Target, a bark beetle-like protein from Neoptera (possibly a single domain of it): MLYMAAGEVNPIVTIERNQIKSNCRALYGNFTTCKSSVEIDVQNTQSIFFRSNLVEQNIGGLFIKADSRSSATSLQGWIYNNLFVNNTNLPTLYVEGRQSSPYQEVTIFRNYFTRNYAQYHNNIVLKQVVSNFTYNFVRRNIGQQNLEVSGFDKVRLNIFQTTTHNGFYK

Starting binder, a 68-residue minibinder: QILEFVRDNPDLSREDIQELKRIFFRVTDEFDRDMAAAGGSPEEVARIRAKFDRDIEPFSRFDDRSDR

Predicted starting complex, target first:
Amino acid sequence: MLYMAAGEVNPIVTIERNQIKSNCRALYGNFTTCKSSVEIDVQNTQSIFFRSNLVEQNIGGLFIKADSRSSATSLQGWIYNNLFVNNTNLPTLYVEGRQSSPYQEVTIFRNYFTRNYAQYHNNIVLKQVVSNFTYNFVRRNIGQQNLEVSGFDKVRLNIFQTTTHNGFYK
Amino acid sequence: QILEFVRDNPDLSREDIQELKRIFFRVTDEFDRDMAAAGGSPEEVARIRAKFDRDIEPFSRFDDRSDR
């Protein structure tokens, strides 16, 4: 499991050109001890770039959450040009923002999500965050739903390019 | 029905992942480079987008069960 408390050390966090494989190991006798393979907790105003990464064969993928208890917390994220493949158990992408101003924002584009199996979860979860989800390829993933958007009146969702879609019950 | 879906969508092999990695990152790097060089020209942006659409066409191999 890769963990980072974003915003405590550097107002800009860049994670790029990594091959992230086989992360989020189970503790002794327990397979559910981590939230995802890359975990970013946003403590302060933060810009996050997650780009050009290969995320493969992990438990989960990318997890970003703003600390709901801090009134100063702000997230601006850019997640693009990543390849998420063969990840399991947990959402491949999970982003959760705060319920109140200042709003967290994320732009997610040109990612390829394929052959991910979220089991009891949705593959991509965007909660309480102002988001632009465009030009992503979401193909042949297994989960409750491919995309969950919830908890915010101002979520803008643009799914521009999807090819044949077959990774969920709906 | 979920069991049929799992059966029909097996994990990609190591070899397929390596091929997909090579193609995907080449195409996205070229797109970013070309867009930076375009200087906002609408004609160039349109050309670059069209090239991107063609360049991602091979990804259908990884989505089509008949190719496995």
């Amino acid at each position: 499991m890769l963990y980072m408390a974003a915003g405590e050390v550097n107002p800009i966090v860049t994670i790029e050109r990594n091959q992230i494989k086989s992360n989020c190991r189970a503790l002794y006798g327990n397979f559910t001890t981590c939230k995802s393979s890359v975990e970013i907790d946003v403590q302060n105003t933060q810009s996050i770039f997650f780009r050009s990464n290969l995320v493969e064969q992990n438990i989960g993928g990318l997890f970003i959450k703003a600390d709901s208890r801090s009134s100063a917390t702000s997230l601006q994220g850019w997640i693009y040009n990543n390849l998420f493949v063969n990840n399991t158990n947990l959402p491949t992408l999970y982003v959760e923002g705060r319920q109140s101003s200042p709003y967290q924002e994320v732009t997610i584009f040109r990612n390829y999500f394929t052959r991910n199996y979220a089991q009891y979860h949705n593959n991509i979860v965007l909660k309480q965050v102002v988001s632009n989800f465009t030009y992503n390829f979401v193909r042949r993933n297994i989960g409750q739903q491919n995309l969950e958007v919830s908890g915010f009146d101002k979520v803008r969702l643009n799914i521009f390019q999807t090819t044949t879609h077959n990774g969920f019950y709906k | 029905q979920i069991l049929e879906f799992v059966r029909d969508n097996p994990d990609l092999s190591r070899e397929d992942i390596q091929e997909l990695k090579r193609i995907f990152f080449r195409v996205t790097d070229e797109f970013d480079r070309d867009m930076a060089a375009a200087g906002g020209s609408p004609e160039e942006v349109a050309r670059i987008r069209a090239k991107f659409d063609r360049d991602i066409e091979p990804f259908s191999r990884f989505d089509d069960r008949s190719d496995r």

The site lay across the target's strands and adjoining loops. Target residues L54, L83, V85, Y112 and F137 offered hydrophobic surface, while R17, R110, R115, R139 and R140 supplied positive charge. The binder met them with an N-terminal strand, a loop and two helices.

All structures and effects described here came from prediction and may not reflect real binding. Each design made two swaps in the parent, meaning the best binder up to that point.

## Design 1: D11N and R65Q

With D11N and R65Q, the binder was predicted to bind more weakly than the parent. In the loop, N11 touched target N86 just as D11 had. In helix 2, Q65 removed a like-charge pairing with target R140 but also gave up the contact, and binder D8 lost its backbone hydrogen bond to that arginine. The lost contacts may have outweighed any relief from repulsion.

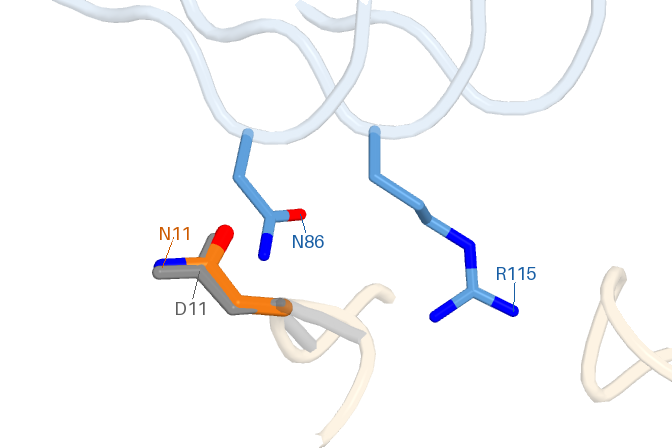
D11N near target N86 and R115, with the old side chain gray, the new one orange and target residues blue. Throughout, dashed lines are the polar contacts of just the one model drawn; some don't hold up in repeat predictions, and the text doesn't count them.

## Design 2: L12W and D64Q

Introduced into the parent, L12W and D64Q produced a large loss in predicted binding, and the binder could not be placed reliably. Loop residue L12 had nestled against target V85 and R115, its backbone hydrogen-bonded to N86, whereas D64 in helix 2 only grazed target R140. Tryptophan may have been too bulky for the leucine's niche, though a negative charge was also removed near a basic patch.

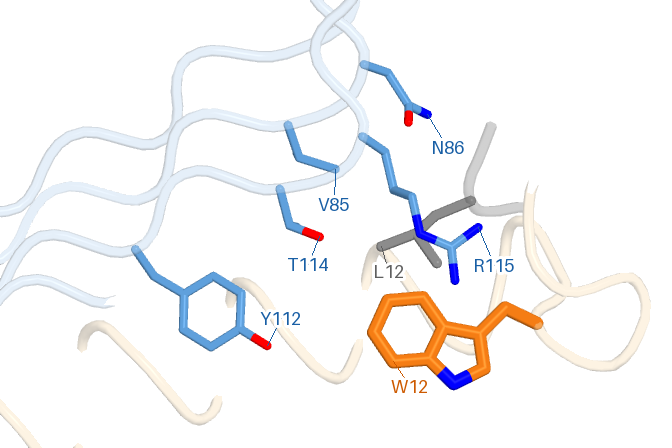
L12W laid onto the parent's pose, with target V85, N86, Y112, T114 and R115.

## Design 3: F24Y and F31V

Relative to the parent, F24Y and F31V greatly weakened the modelled association, leaving no trustworthy pose. Both sat in helix 1, where F24 had been surrounded by target N81, N82, L83, N111 and Y112, and F31 had leaned on target R110. A hydroxyl in such an enclosed spot needs room and a partner, and valine has less reach than phenylalanine, so either swap could have been responsible.

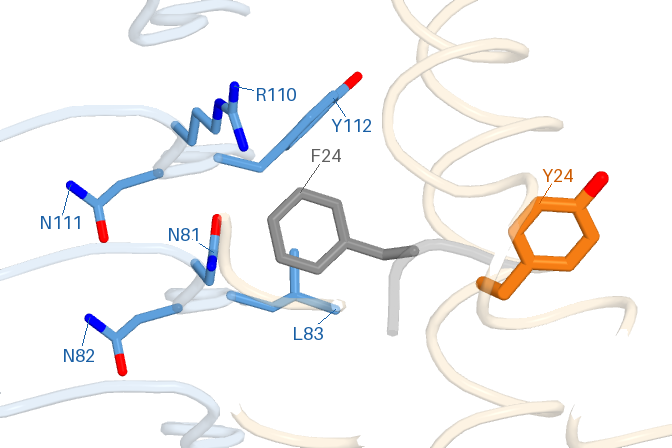
F24Y among target N81, N82, L83, R110, N111 and Y112.

## Design 4: S60M and D63E

With S60M and D63E included, the binder was expected to outbind the parent. In helix 2, S60 had made no lasting contact, but M60 reached target Y112, F137 and R139. E63 kept the aspartate's hydrogen bond to target Y112 and salt bridge to R139, and added a hydrogen bond to T114. Binder D64 also gained a salt bridge to target R139.

The longer side chains probably filled the gap to the target better, outweighing several lost backbone hydrogen bonds and the contact of binder L20 with target L83. Both swaps were carried forward in the new parent.

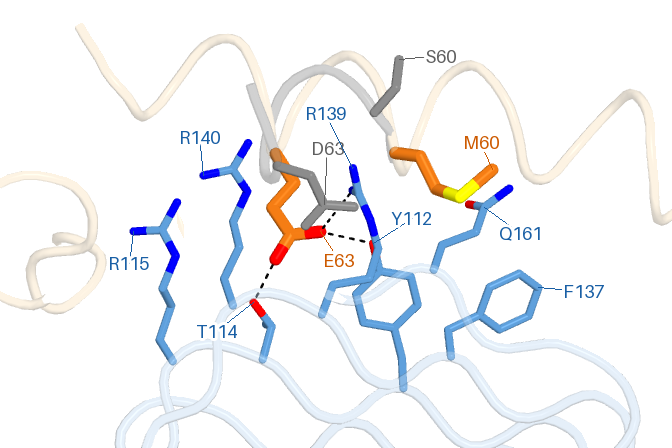
D63E and S60M, with the old binder laid onto the new pose, near target Y112, T114, R115, F137, R139, R140 and Q161.

## Design 5: K21L and D32S

Under K21L and D32S, the predicted interaction was strongly disfavoured, and no dependable pose emerged. In helix 1, binder K21 had rested against target Q19 and L54, while D32 had formed a hydrogen bond with target N81 and a salt bridge with R110. Serine is short and uncharged, so losing that anchor was a plausible cause, though the swaps were not separated.

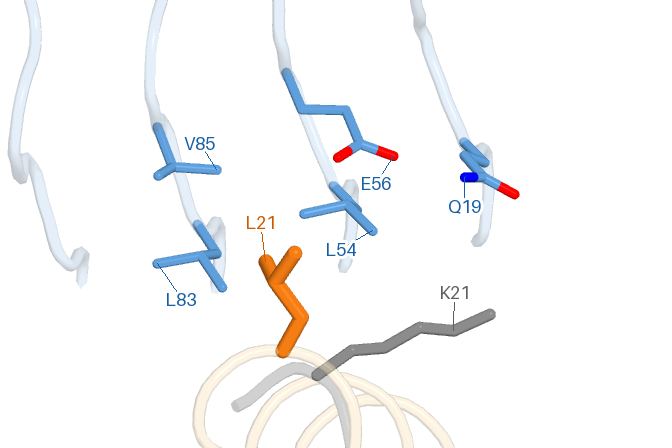
Binder K21L near target Q19, L54, E56, L83 and V85.

## Design 6: L3P and I17V

Carrying L3P and I17V, the binder was predicted to bind about as strongly as the parent. Neither leucine nor proline at position 3 held on to the target. In helix 1, I17 had touched target L54, E56 and V85, while the smaller valine reached only L54. This edge of the hydrophobic patch seemed to tolerate trimming, but the parent was retained.

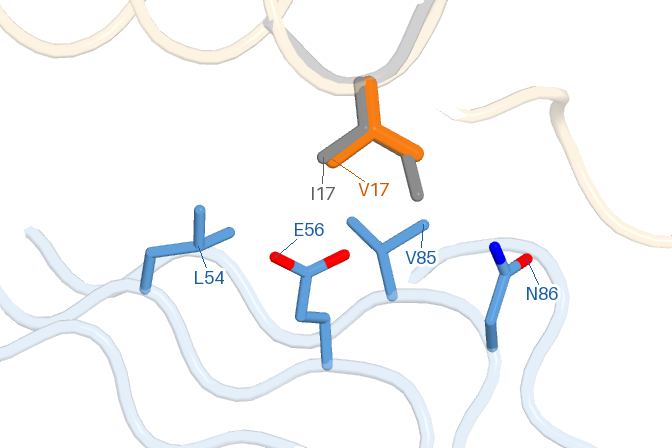
Binder I17V near target L54, E56, V85 and N86.

## Design 7: I2P and F59L

Added to the parent, I2P and F59L produced a gain in predicted binding. In helix 2, L59 kept the phenylalanine's contact with target Y112. At the N-terminus, I2 had lain along target G167, F168 and Y169, whereas P2 left the surface. Binder L3 now met target Y169, E4 formed a backbone hydrogen bond with target K170, and F5 traded target R140, I142 and H165 for Y117.

The strand appeared to have shifted along the target, perhaps because proline, which has no backbone NH, suited the old arrangement poorly. Neither swap was tested alone, and both passed into the new parent.

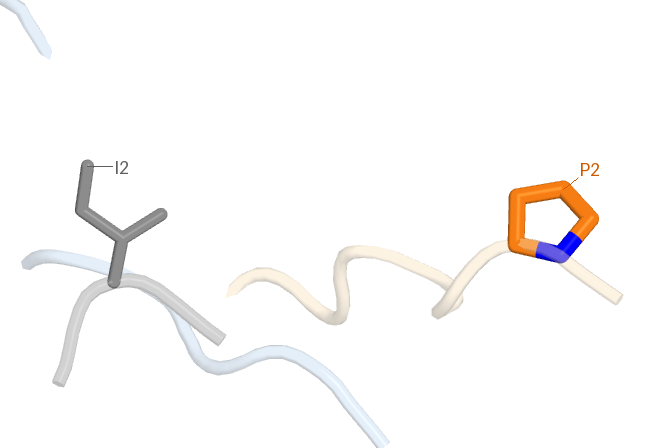
I2P, with the old binder laid onto the new pose and no target residue close enough to draw.

## Design 8: R14K and L59F

Compared with the parent, R14K and L59F weakened the computed association. In helix 1, R14 had sat near the like charge of target K21, and the lysine made no steady contact. The restored F59 still touched target Y112, but binder L20 and F25 lost target L83, and E63 no longer lay against target R140. Leucine may have let the helices seat better, although R14K clouded the comparison.

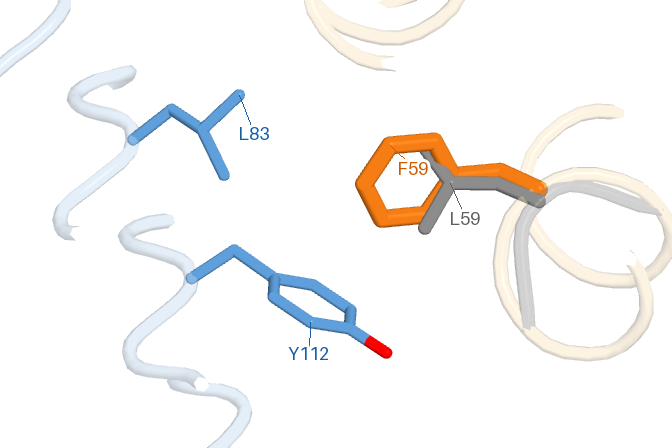
L59F beside target L83 and Y112.

## Design 9: L3R and I56E

As long as L3R and I56E were present, the binder was expected to fall far short of the parent. R3 abandoned the leucine's contacts with target Y169 and K170, and the backbone bond from binder E4 to K170 disappeared. In helix 2, binder E56 still touched target F137, but put a carboxylate where isoleucine had offered hydrocarbon. Both swaps probably placed charge where nonpolar surface fitted better.

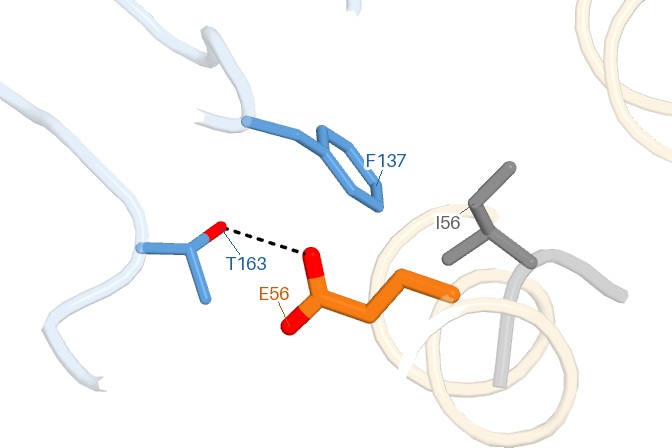
Binder I56E near target F137 and T163.

## Design 10: V6I and L59E

With V6I and L59E, the modelled interaction was heavily disfavoured. In the strand, I6 preserved the valine's backbone pairing with target F168 and its contacts with F168 and K170. E59 stayed against target Y112, but binder M60 lost that ring, F25 lost target L83, and N9 lost a hydrogen bond to target N116. Since position 6 looked undisturbed, partly burying a charge at 59 was the likelier cause.

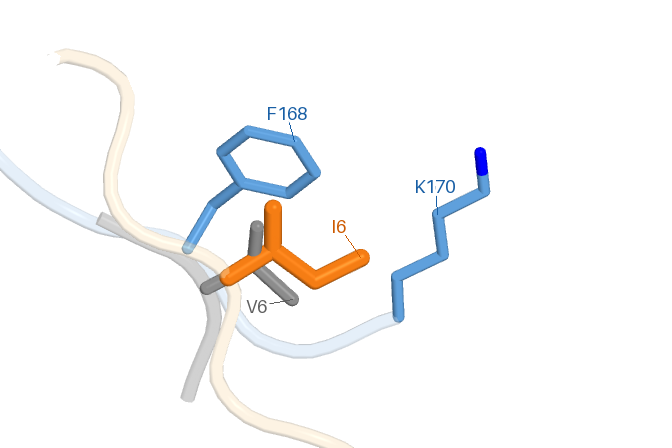
V6I beside target F168 and K170.

## Design 11: R7W and T28E

The binder with R7W and T28E was predicted to bind far more weakly than the parent, and its position became uncertain. Strand residue R7 had hydrogen-bonded to the backbone of target R115 while lying against Y117 and I142, a combination a rigid indole would struggle to copy. In helix 1, T28 had touched target N81, where a longer, charged glutamate may also have fitted badly.

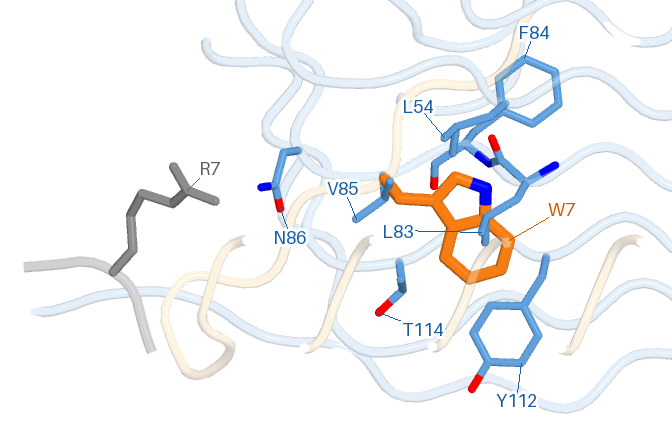
R7W laid onto the parent's pose, with target L54, L83, F84, V85, N86, Y112 and T114.

## Design 12: D8E and F25L

Brought into the parent, D8E and F25L caused a large drop in computed binding. Loop residue D8 had hydrogen-bonded to target H165 and N166. E8 only touched N166 and F168, and neighbouring binder N9 lost its bonds to the target backbone. In helix 1, F25 had covered target S52, N53, L54 and L83, of which leucine retained just S52. Apparently one side chain was too long and the other too small.

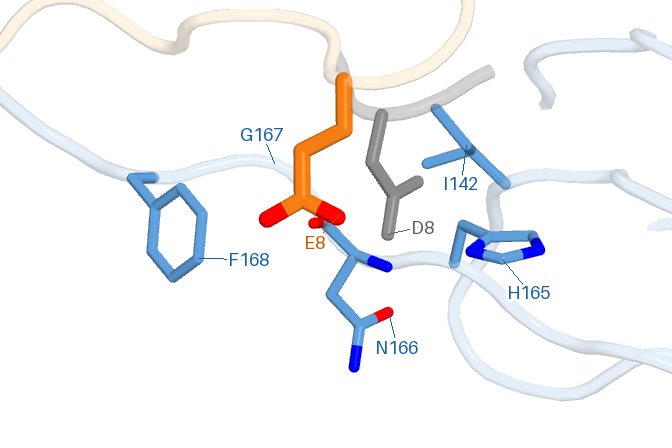
D8E near target I142, H165, N166, G167 and F168.

## Design 13: V6L and F25K

Against the parent, V6L and F25K sharply weakened the predicted association. L6 left target F168 and K170 for Y117 and I142, and the strand's backbone bonds to F168 and K170 were lost. Valine and isoleucine, which both kept that pairing, are beta-branched and favour strands more than leucine does. K25 held none of the phenylalanine's contacts, again suggesting that this patch suited a broad ring.

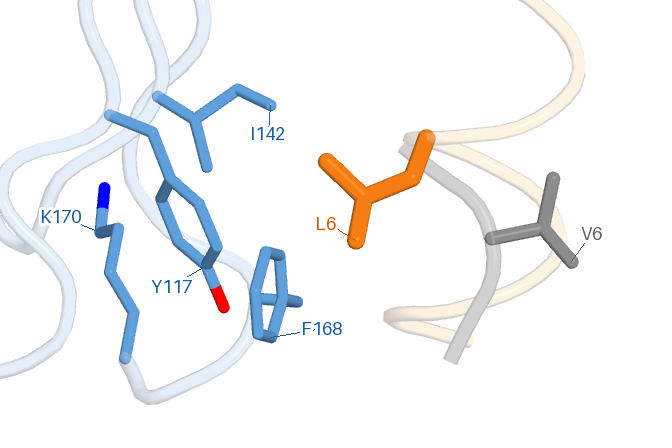
V6L with target Y117, I142, F168 and K170.

## Design 14: P10Q and F52E

With P10Q and F52E in place, the binder was expected to underperform the parent. In the loop, Q10 kept the proline's backbone bond to target R115 and added contact with I142. In helix 2, binder F52 had lain against target R110 and F137, whereas glutamate formed a salt bridge with R110 and lost F137. The strand also slipped from target G167, Y169 and K170. The new salt bridge seemingly could not make up for lost packing or a more flexible loop.

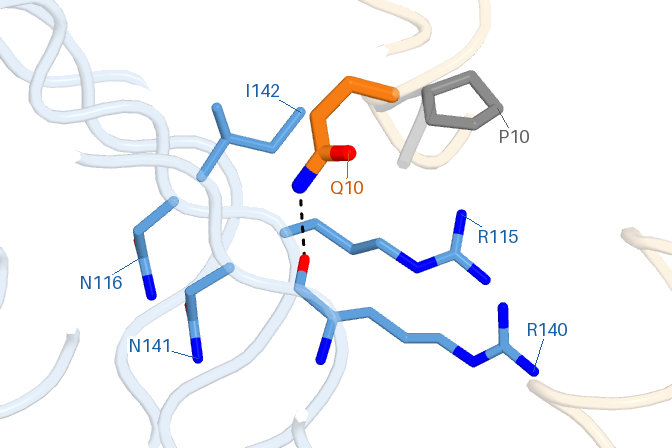
P10Q near target R115, N116, R140, N141 and I142.

## Design 15: D8E and S66W

Under D8E and S66W, the computed interaction was disfavoured. At the end of helix 2, W66 settled against target R115, which serine had only brushed. E8, however, made no stable contact, and the strand lost its hold on target G167, Y169 and K170. Both designs with D8E lost the hydrogen bonds to target H165 and N166, suggesting that these depended on aspartate's shorter reach.

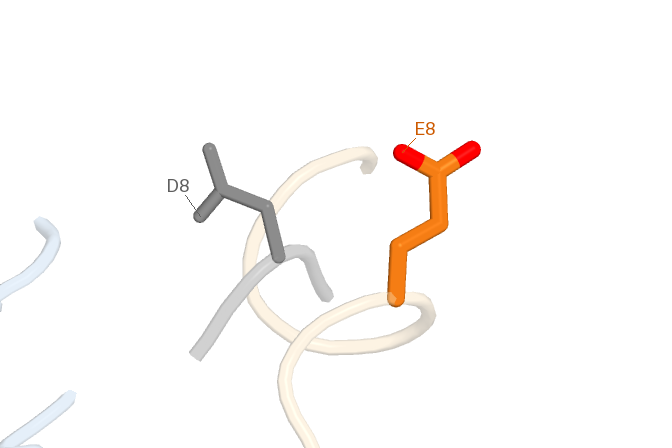
D8E, with the old binder laid onto the new pose and no target residue near enough to show.

## Design 16: K21L and F31Y

Bearing K21L and F31Y, the binder was predicted to bind more weakly than the parent. Binder L21 kept target L54 and added L83, and Y31 rested on target R110 as phenylalanine had. These local contacts did not explain the decline, though the distant strand lost target G167, Y169 and K170. K21L allowed a defined pose here, hinting that D32S contributed to the loss in design 5, although the parents differed.

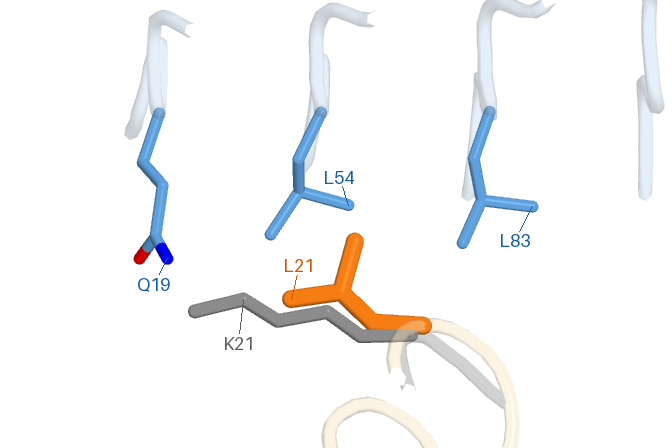
Binder K21L near target Q19, L54 and L83.

## What the target wanted

Design 7 was the best overall, combining I2P, F59L, S60M and D63E, and was predicted to bind far better than the start, with a confidently modelled interface.

Final binder: QPLEFVRDNPDLSREDIQELKRIFFRVTDEFDRDMAAAGGSPEEVARIRAKFDRDIEPLMRFEDRSDR

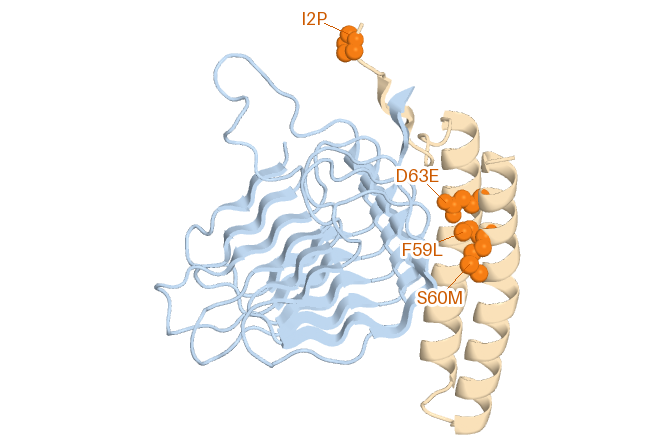
The final complex, with the target pale blue, the binder pale orange and side chains that differ from the start as orange spheres.

Because swaps came in pairs, the preferences of single positions were inferences. The predictions favoured a hydrophobic centre, with binder F24 and F25 over the region around target L83, L12 against target V85, and binder F52, I56, L59 and M60 covering target F137 and Y112. Around it, they favoured acids facing the target's arginines: binder D29 at R17, D32 at R110, and E63, D64 and D67 at the R115, R139 and R140 cluster.

They also favoured a binder strand paired with target F168 and K170, preceded by P2 and a nonpolar L3, with a beta-branched residue at 6, arginine at 7 and a short aspartate at 8. They argued against charge at binder positions 25, 52, 56 and 59, tryptophan at 7 or 12, and shrinking or adding polarity to the rings at 24 and 25.